Designing a nanobody against an MPN domain protein

A surface that mixes charged and nonpolar side chains poses a chemical problem: a binder must cover the greasy parts without burying a charge that has no partner. The site studied here, on an MPN domain-containing protein from Pontiella, was such a surface. All structures and binding outcomes below came from computation, not from measurement.

Target sequence: MVLRLETELMVRESEIDGTLITSPEHVENCLGELKSAAQECFCLLAINAKQRLIEKHIVSLGTLTSALVHPREVFRCLLMCSAASVILVHNHPSGDPAPSAEDIKITRQLVSAGEIMGIKVLDHVILGETALSLREAGLVKF

Starting nanobody: QVQLVESGGGLVQVGGSLRLSCVVSGSSEDDYFMGWYRQAPGKRREMVADIYGNGGTVYAGSVKGRFTISRDNAKKTSYLQMNNVKPEDTGVYYCRLLSDDEYWGQGTQVTVSS

In silico complex, binder last:
Amino acid sequence: MVLRLETELMVRESEIDGTLITSPEHVENCLGELKSAAQECFCLLAINAKQRLIEKHIVSLGTLTSALVHPREVFRCLLMCSAASVILVHNHPSGDPAPSAEDIKITRQLVSAGEIMGIKVLDHVILGETALSLREAGLVKF
Amino acid sequence: QVQLVESGGGLVQVGGSLRLSCVVSGSSEDDYFMGWYRQAPGKRREMVADIYGNGGTVYAGSVKGRFTISRDNAKKTSYLQMNNVKPEDTGVYYCRLLSDDEYWGQGTQVTVSS
């Protein structure tokens, strides 16, 4: 039996203003509570073909590693909700939004898997005291 | 082989200024994160400042307004300008470069004397 944390954050009603969540501000609006979490949480913002947010999933708790955030588990969640694309999100309890080398490796792995699965990874946003978009920072090609 | 060499550390009086430099060698890329971290005796290494390839910056709350990170891509050098230093700024300062991999310098000692 694999225990999976069910998100207590149901998909918010569709009055969220953006169909395109490429801004760190939009991610903060959707997942602001992660900024105060005591440990790292890796979450998915699942987006449908009409570019609307459809689900928020917490995939992993604890320090990010490729063993804990594996494409198999990420894309299983996304296929189950019929996502067309996804934004990756996690927080740094230290407040420093700078990515680790592991964050970069995991992101590139998921981007590659997403191209194969037909579910595009649009961005990876790290929430510290401020939000950092890996796409805007230029560290990963999406 | 990517290598980072820090310089500029030393003894500085409370309220004084010091400029640290970190020269990157062996990298053909300019799209990388550079940063400065520090470690005080008996404490964990903590972020001081980061600078992205696009020029954006992030600072630890304890140094905001006093320290400034910058980079000179032509010289492949990151700078940390430390102004109005305090005793709690004492520690070993490490340069960090993040690209496909993470690289650290050997560190440079900064000691703030009263």

Residues were numbered sequentially along each chain, not by an antibody scheme. The starting nanobody could not be placed reliably on the target. Each step altered the incumbent, the best design up to then, and was compared with it.

1. The first swap, R96D, reversed a charge in the binder's CDR3, where Arg96 had no assignable contacts. It was predicted to be harmful. The placement stayed uncertain, so contacts offered no explanation.

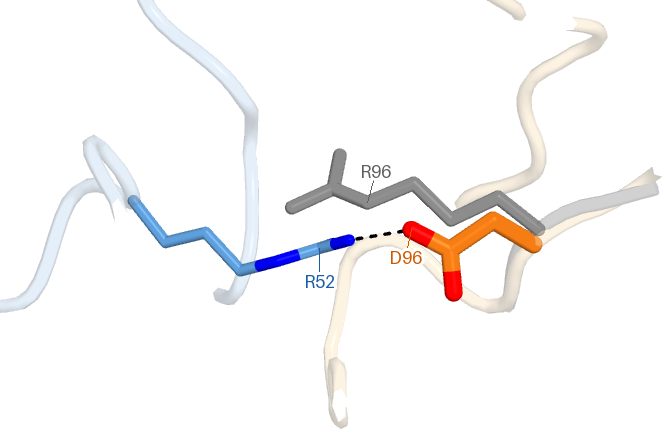
R96D near target Arg52, with the old binder overlaid on the new pose, the old side chain gray, the new one orange and target residues blue. These views use one predicted model apiece and draw its polar contacts as dashes; the description keeps to bonds found in a majority of the models.

2. F33Q exchanged a CDR1 ring, also without known partners, for a polar amide. Predicted binding was reduced. Lost nonpolar surface may have mattered, but there was no trustworthy pose to show it.

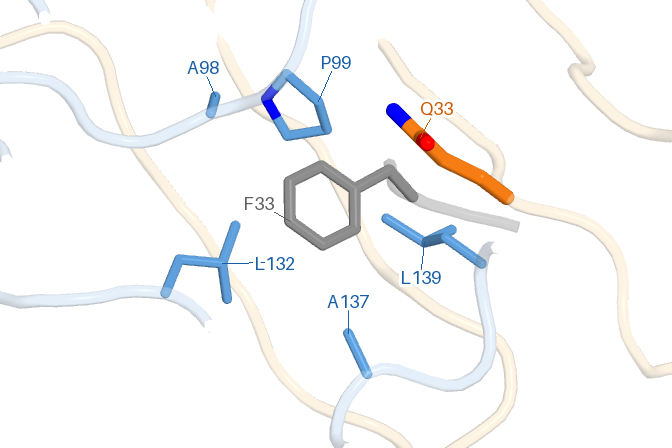
F33Q beside target Pro99, Leu132 and Leu139.

3. F33V, G53Y, L98P and D101Y changed all three binder loops, at positions with no established contacts. The variant came out behind in the prediction. It too lacked a settled pose, and no swap could be singled out.

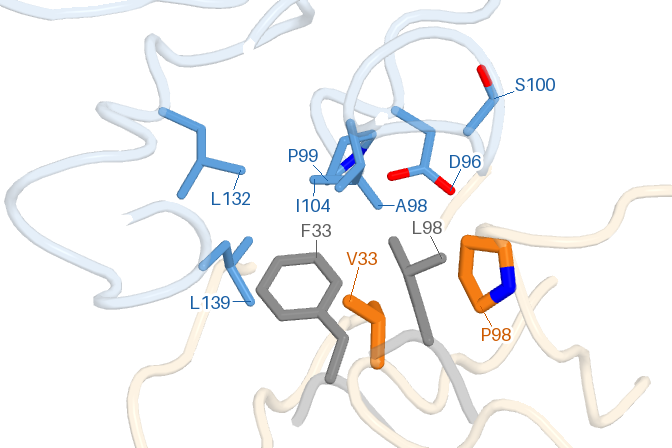
F33V and L98P near target Pro99, Ser100 and Ile104.

4. F33Y, Y52F, N54S and S99G were milder substitutions in the still unplaced binder. The result was inferior by the score. Its position remained unresolved, and the starting design stayed the incumbent.

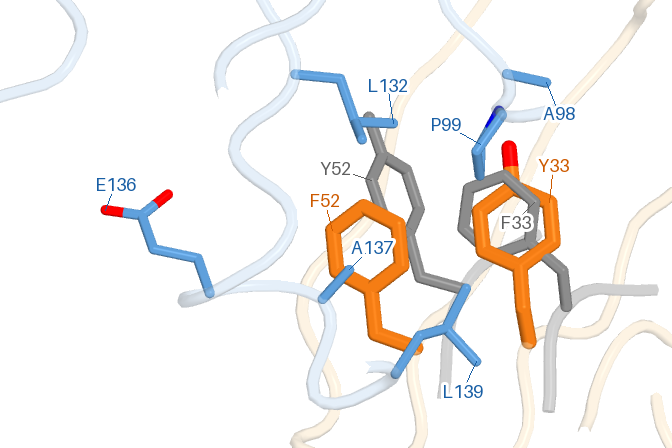
F33Y and Y52F near target Pro99, Leu132 and Leu139.

5. E29D, G53N, V58Y and D100E adjusted the lengths of two acids and enlarged two CDR2 residues, none with known partners. Predicted binding was improved, and all four were carried forward. A defined pose emerged, in which binder Tyr58 lay against target Gly95, Asp96 and Glu129, hydrogen-bonding to the last. Binder Asn53 hydrogen-bonded to the backbone of target Ala137, binder Glu100 grazed target Arg108, and binder Asp29 had no lasting partner. The CDR2 contacts plausibly anchored the pose, although no swap was tested alone.

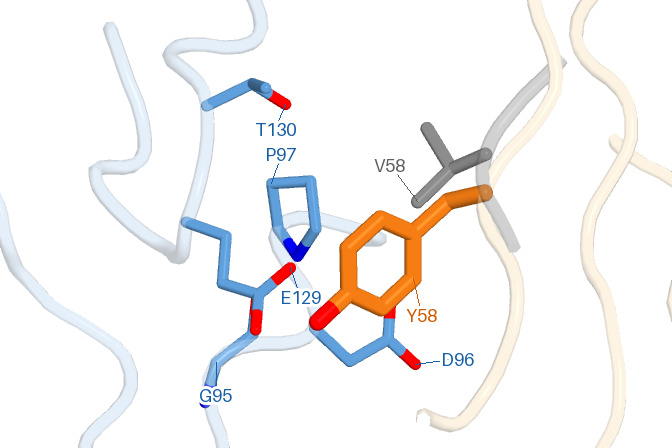
V58Y beside target Gly95, Asp96 and Glu129.

6. Y32H, F33Y, Y52F and Y58F altered four binder rings. Tyr32 had brushed target Leu139; Phe33 had covered target Pro99, Leu132, Ala137 and Leu139; Tyr52 had skimmed target Asp96 to Ala98; and Tyr58 had held target Glu129. The set was predicted to be very harmful. The pose became unreliable, perhaps through losing the Tyr58 hydrogen bond or bringing a hydroxyl into the nonpolar patch.

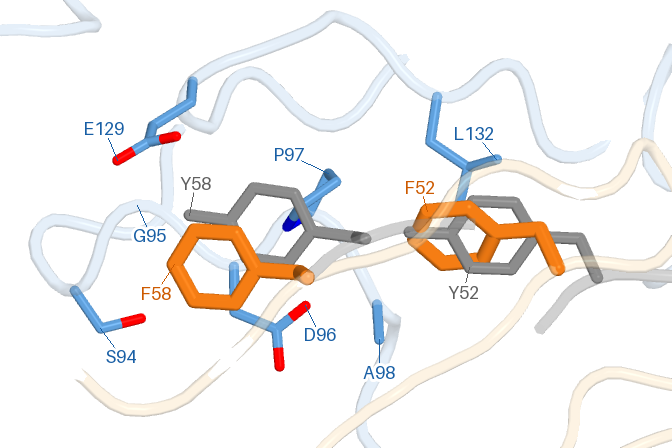
Y58F and Y52F near target Asp96, Pro97 and Glu129.

7. Y52M put a flexible, nonpolar chain in place of the binder ring that skimmed target Asp96, Pro97 and Ala98. Predicted binding was essentially unchanged, and the incumbent stayed. Met52 rested on target Pro97, while binder Leu98 lost target Ser100 and Ala101, so gain and loss may have cancelled.

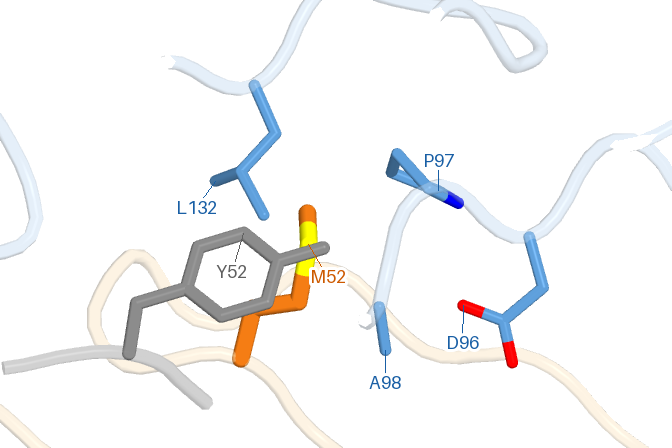
Y52M beside target Asp96, Pro97 and Ala98.

8. Y52N, N53T, L98Y and E100W came next. Binder Tyr52 and Glu100 had made only light contact, Asn53 had bonded to the target's Ala137 backbone, and Leu98 had nestled against target Pro99, Ser100, Ala101 and Ile104. The variant fell far behind in the prediction. It had no dependable pose; crowding by the new CDR3 rings was one possible cause.

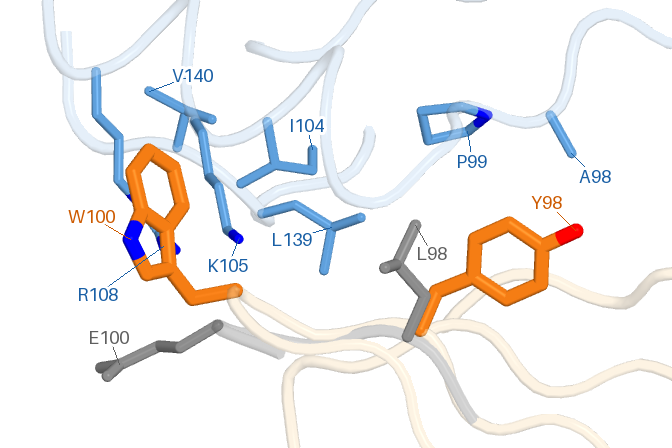
L98Y and E100W overlaid on the earlier pose, near target Pro99, Ile104 and Arg108.

9. R96S, S99Q, E100D and E102L reworked the binder's CDR3. Arg96 had hydrogen-bonded to the backbone of target Pro99, Ser99 had grazed target Ile104 and Leu139, Glu100 had just reached target Arg108, and Glu102 had leaned on target Ala101. Predicted binding was sharply reduced. The placement became uncertain, conceivably in part because serine was too short to replace the arginine's bond.

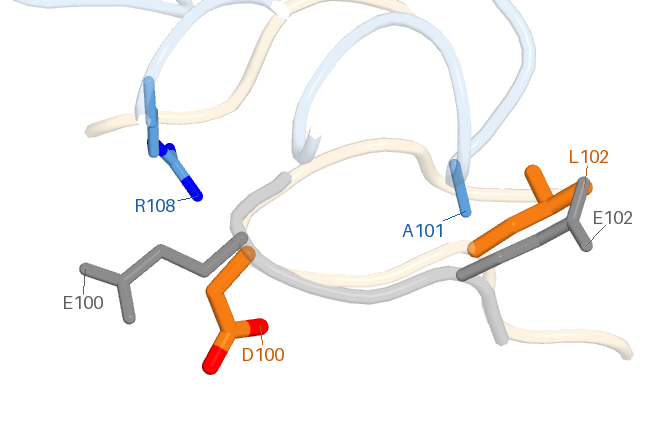
E100D and E102L overlaid on the earlier pose, near target Ala101 and Arg108.

10. G56L added a side chain at a CDR2 position that had made no consistent contact. The swap was predicted to be helpful and entered the incumbent. Leu56 met target Ala137, and the pose shifted. Binder Tyr32 now lay against target Ile104 and Leu139 and hydrogen-bonded to target Arg108, while binder Phe33 left target Leu132, Ala137 and Leu139. The gain may have owed as much to this repositioning as to the leucine's own contact.

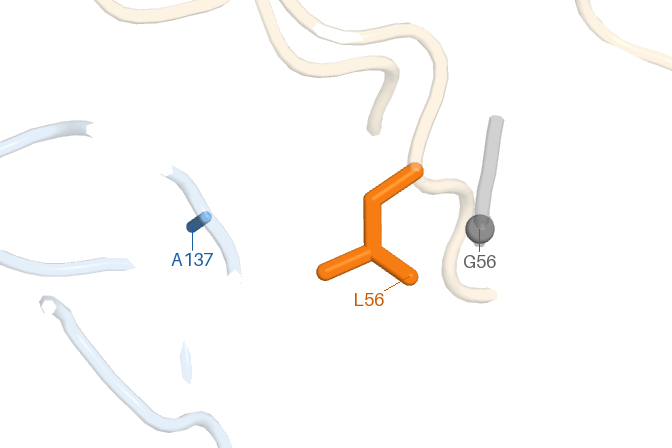
G56L beside target Ala137.

11. Y32D, F33Y, L56T and L98F changed the binder's Tyr32 and Leu56, with the contacts just described, along with Phe33, on target Ala98 and Pro99, and Leu98, on target Pro99 to Ala101. This design was far inferior by the score. No credible pose survived, possibly because three swaps brought polar groups to nonpolar contacts.

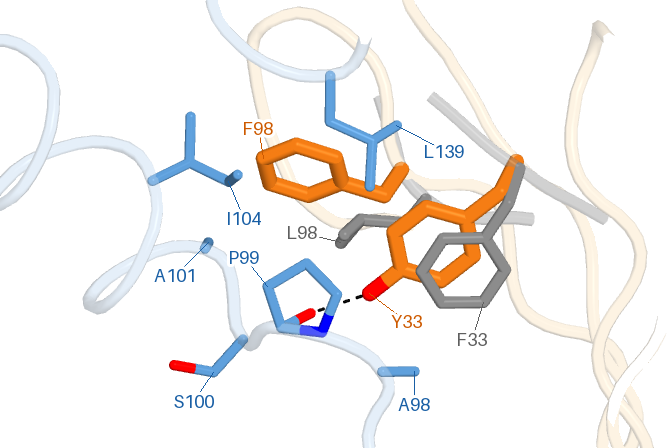
L98F and F33Y near target Ala98, Pro99 and Ala101.

12. L56D, Y58N, R96K and L98Y replaced other combinations of interface side chains. Binder Leu56 had touched target Ala137, and Tyr58 now lay on target Pro97, Thr130 and Leu132. Binder Arg96 had formed a salt bridge with target Asp96, and binder Leu98 still met target Pro99 to Ala101. The prediction put the variant far behind. It could not be placed with confidence, and the loss of nonpolar surface from CDR2 was a plausible contributor.

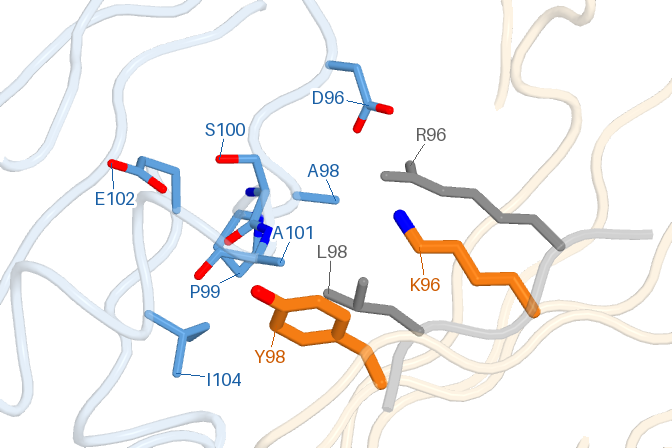
L98Y and R96K near target Asp96, Pro99 and Ala101.

13. L98V shortened the binder side chain that lay against target Pro99, Ser100 and Ala101. Predicted binding was improved, and valine was kept. Val98 retained only Ala101, but CDR1 changed its grip. Binder Tyr32 gave up its contacts, binder Asp29 formed a salt bridge with target Arg108, and binder Asp31 bonded to Arg108 through its backbone and touched target Leu139. The smaller residue probably let the binder settle differently, so that the benefit arose away from the swap.

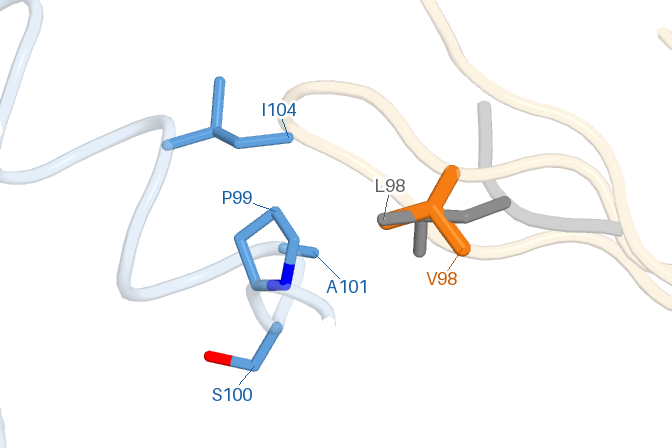
L98V beside target Pro99, Ala101 and Ile104.

14. Y52T, N53Y, V98L and D101E followed. Binder Tyr52 by now covered target Leu132, Ala137 and Leu139, and binder Asn53 hydrogen-bonded to the backbone at target Ala137 and Gly138. Binder Val98 touched target Ala101, which binder Asp101 only grazed. Together the swaps were predicted to be severely harmful. Thr52 kept only Ala137, Tyr53 and Glu101 found no stable partners, and Leu98 regained its old contacts while binder Asp29 and Asp31 lost their hold on target Arg108. New contacts from binder Phe33 to target Leu132, and from framework Tyr37 and Met47 to target Asp96, apparently could not compensate.

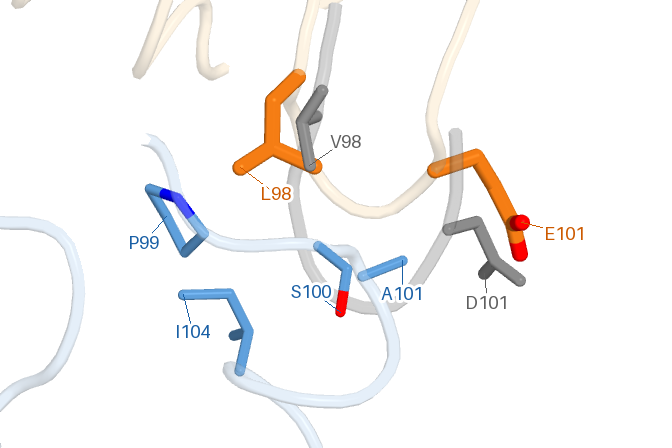
V98L and D101E near target Pro99, Ser100 and Ala101.

15. S99D introduced an acid where binder Ser99 had lightly touched target Ala101 and Ile104. The variant was inferior by the score and was dropped. Asp99 made the same faint contacts, so they did not explain the result, though an unpaired charge beside nonpolar residues may have been costly.

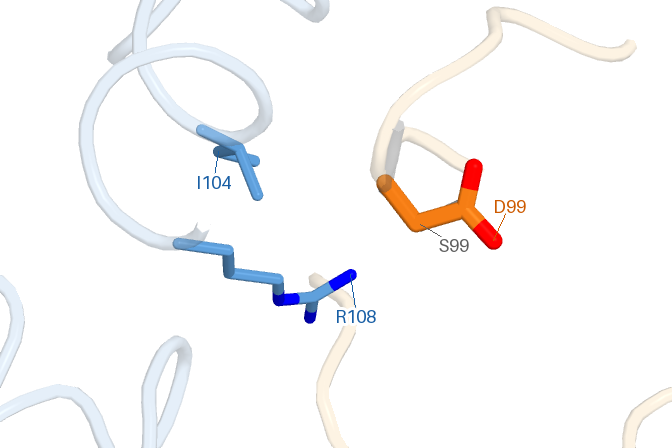
S99D near target Ile104 and Arg108.

16. Y52D placed a short acid where the binder's ring had covered target Leu132, Ala137 and Leu139. Predicted binding was greatly reduced. The pose was no longer reliable, most likely because a carboxylate was a poor match for this hydrophobic patch. Methionine had been tolerated here, but it was nonpolar and was tried in an earlier pose.

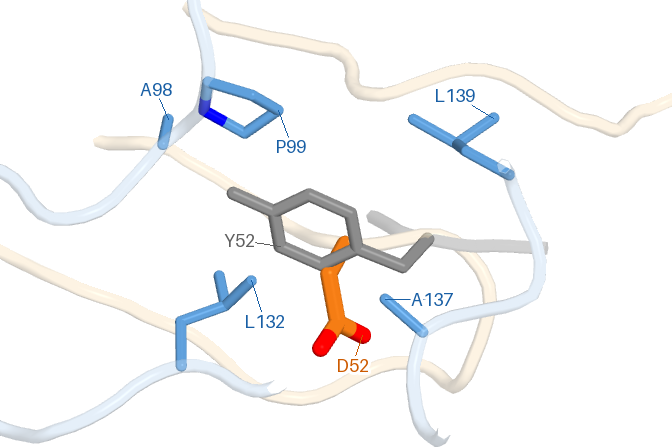
Y52D beside target Leu132, Ala137 and Leu139.

The best design was the one from step 13, carrying E29D, G53N, G56L, V58Y, L98V and D100E. It came out far ahead of the start in the prediction, with moderate confidence in its modelled interface.

Final nanobody: QVQLVESGGGLVQVGGSLRLSCVVSGSSDDDYFMGWYRQAPGKRREMVADIYNNGLTYYAGSVKGRFTISRDNAKKTSYLQMNNVKPEDTGVYYCRLVSEDEYWGQGTQVTVSS

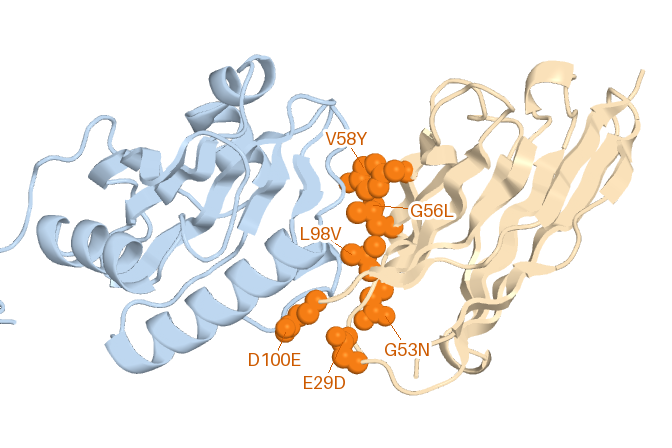
The final complex, with the target pale blue, the binder pale orange and the side chains that differ from the start as orange spheres.

The predictions favored nonpolar cover at the centre of this site. The binder's aromatic residues supplied it: Phe33 on target Ala98, Pro99 and Leu139, Tyr52 on target Leu132, Ala137 and Leu139, and Tyr58 on target Pro97 and Leu132. Beside them, small amides at binder positions 53 and 54 hydrogen-bonded to the target backbone from Glu136 to Gly138. Acids suited the basic rim, where binder Asp29 and Glu100 paired with target Arg108, and binder Asp31 with target Lys141. At binder position 98, facing target Ala101, valine was preferred to leucine. Leucine was preferred to glycine at binder position 56, although it showed no contact in the final model.

The predictions disfavored acids at binder positions 52 and 99, near nonpolar target residues. Replacing binder Phe33 with glutamine, or binder Arg96 with aspartate, also fared poorly, though only in the unplaced starting design. Large rings at binder position 98 appeared only in losing combinations, which made them suspect without isolating their effect. Binder Asp50 remained close to target Asp96, a possible repulsion that no step tested.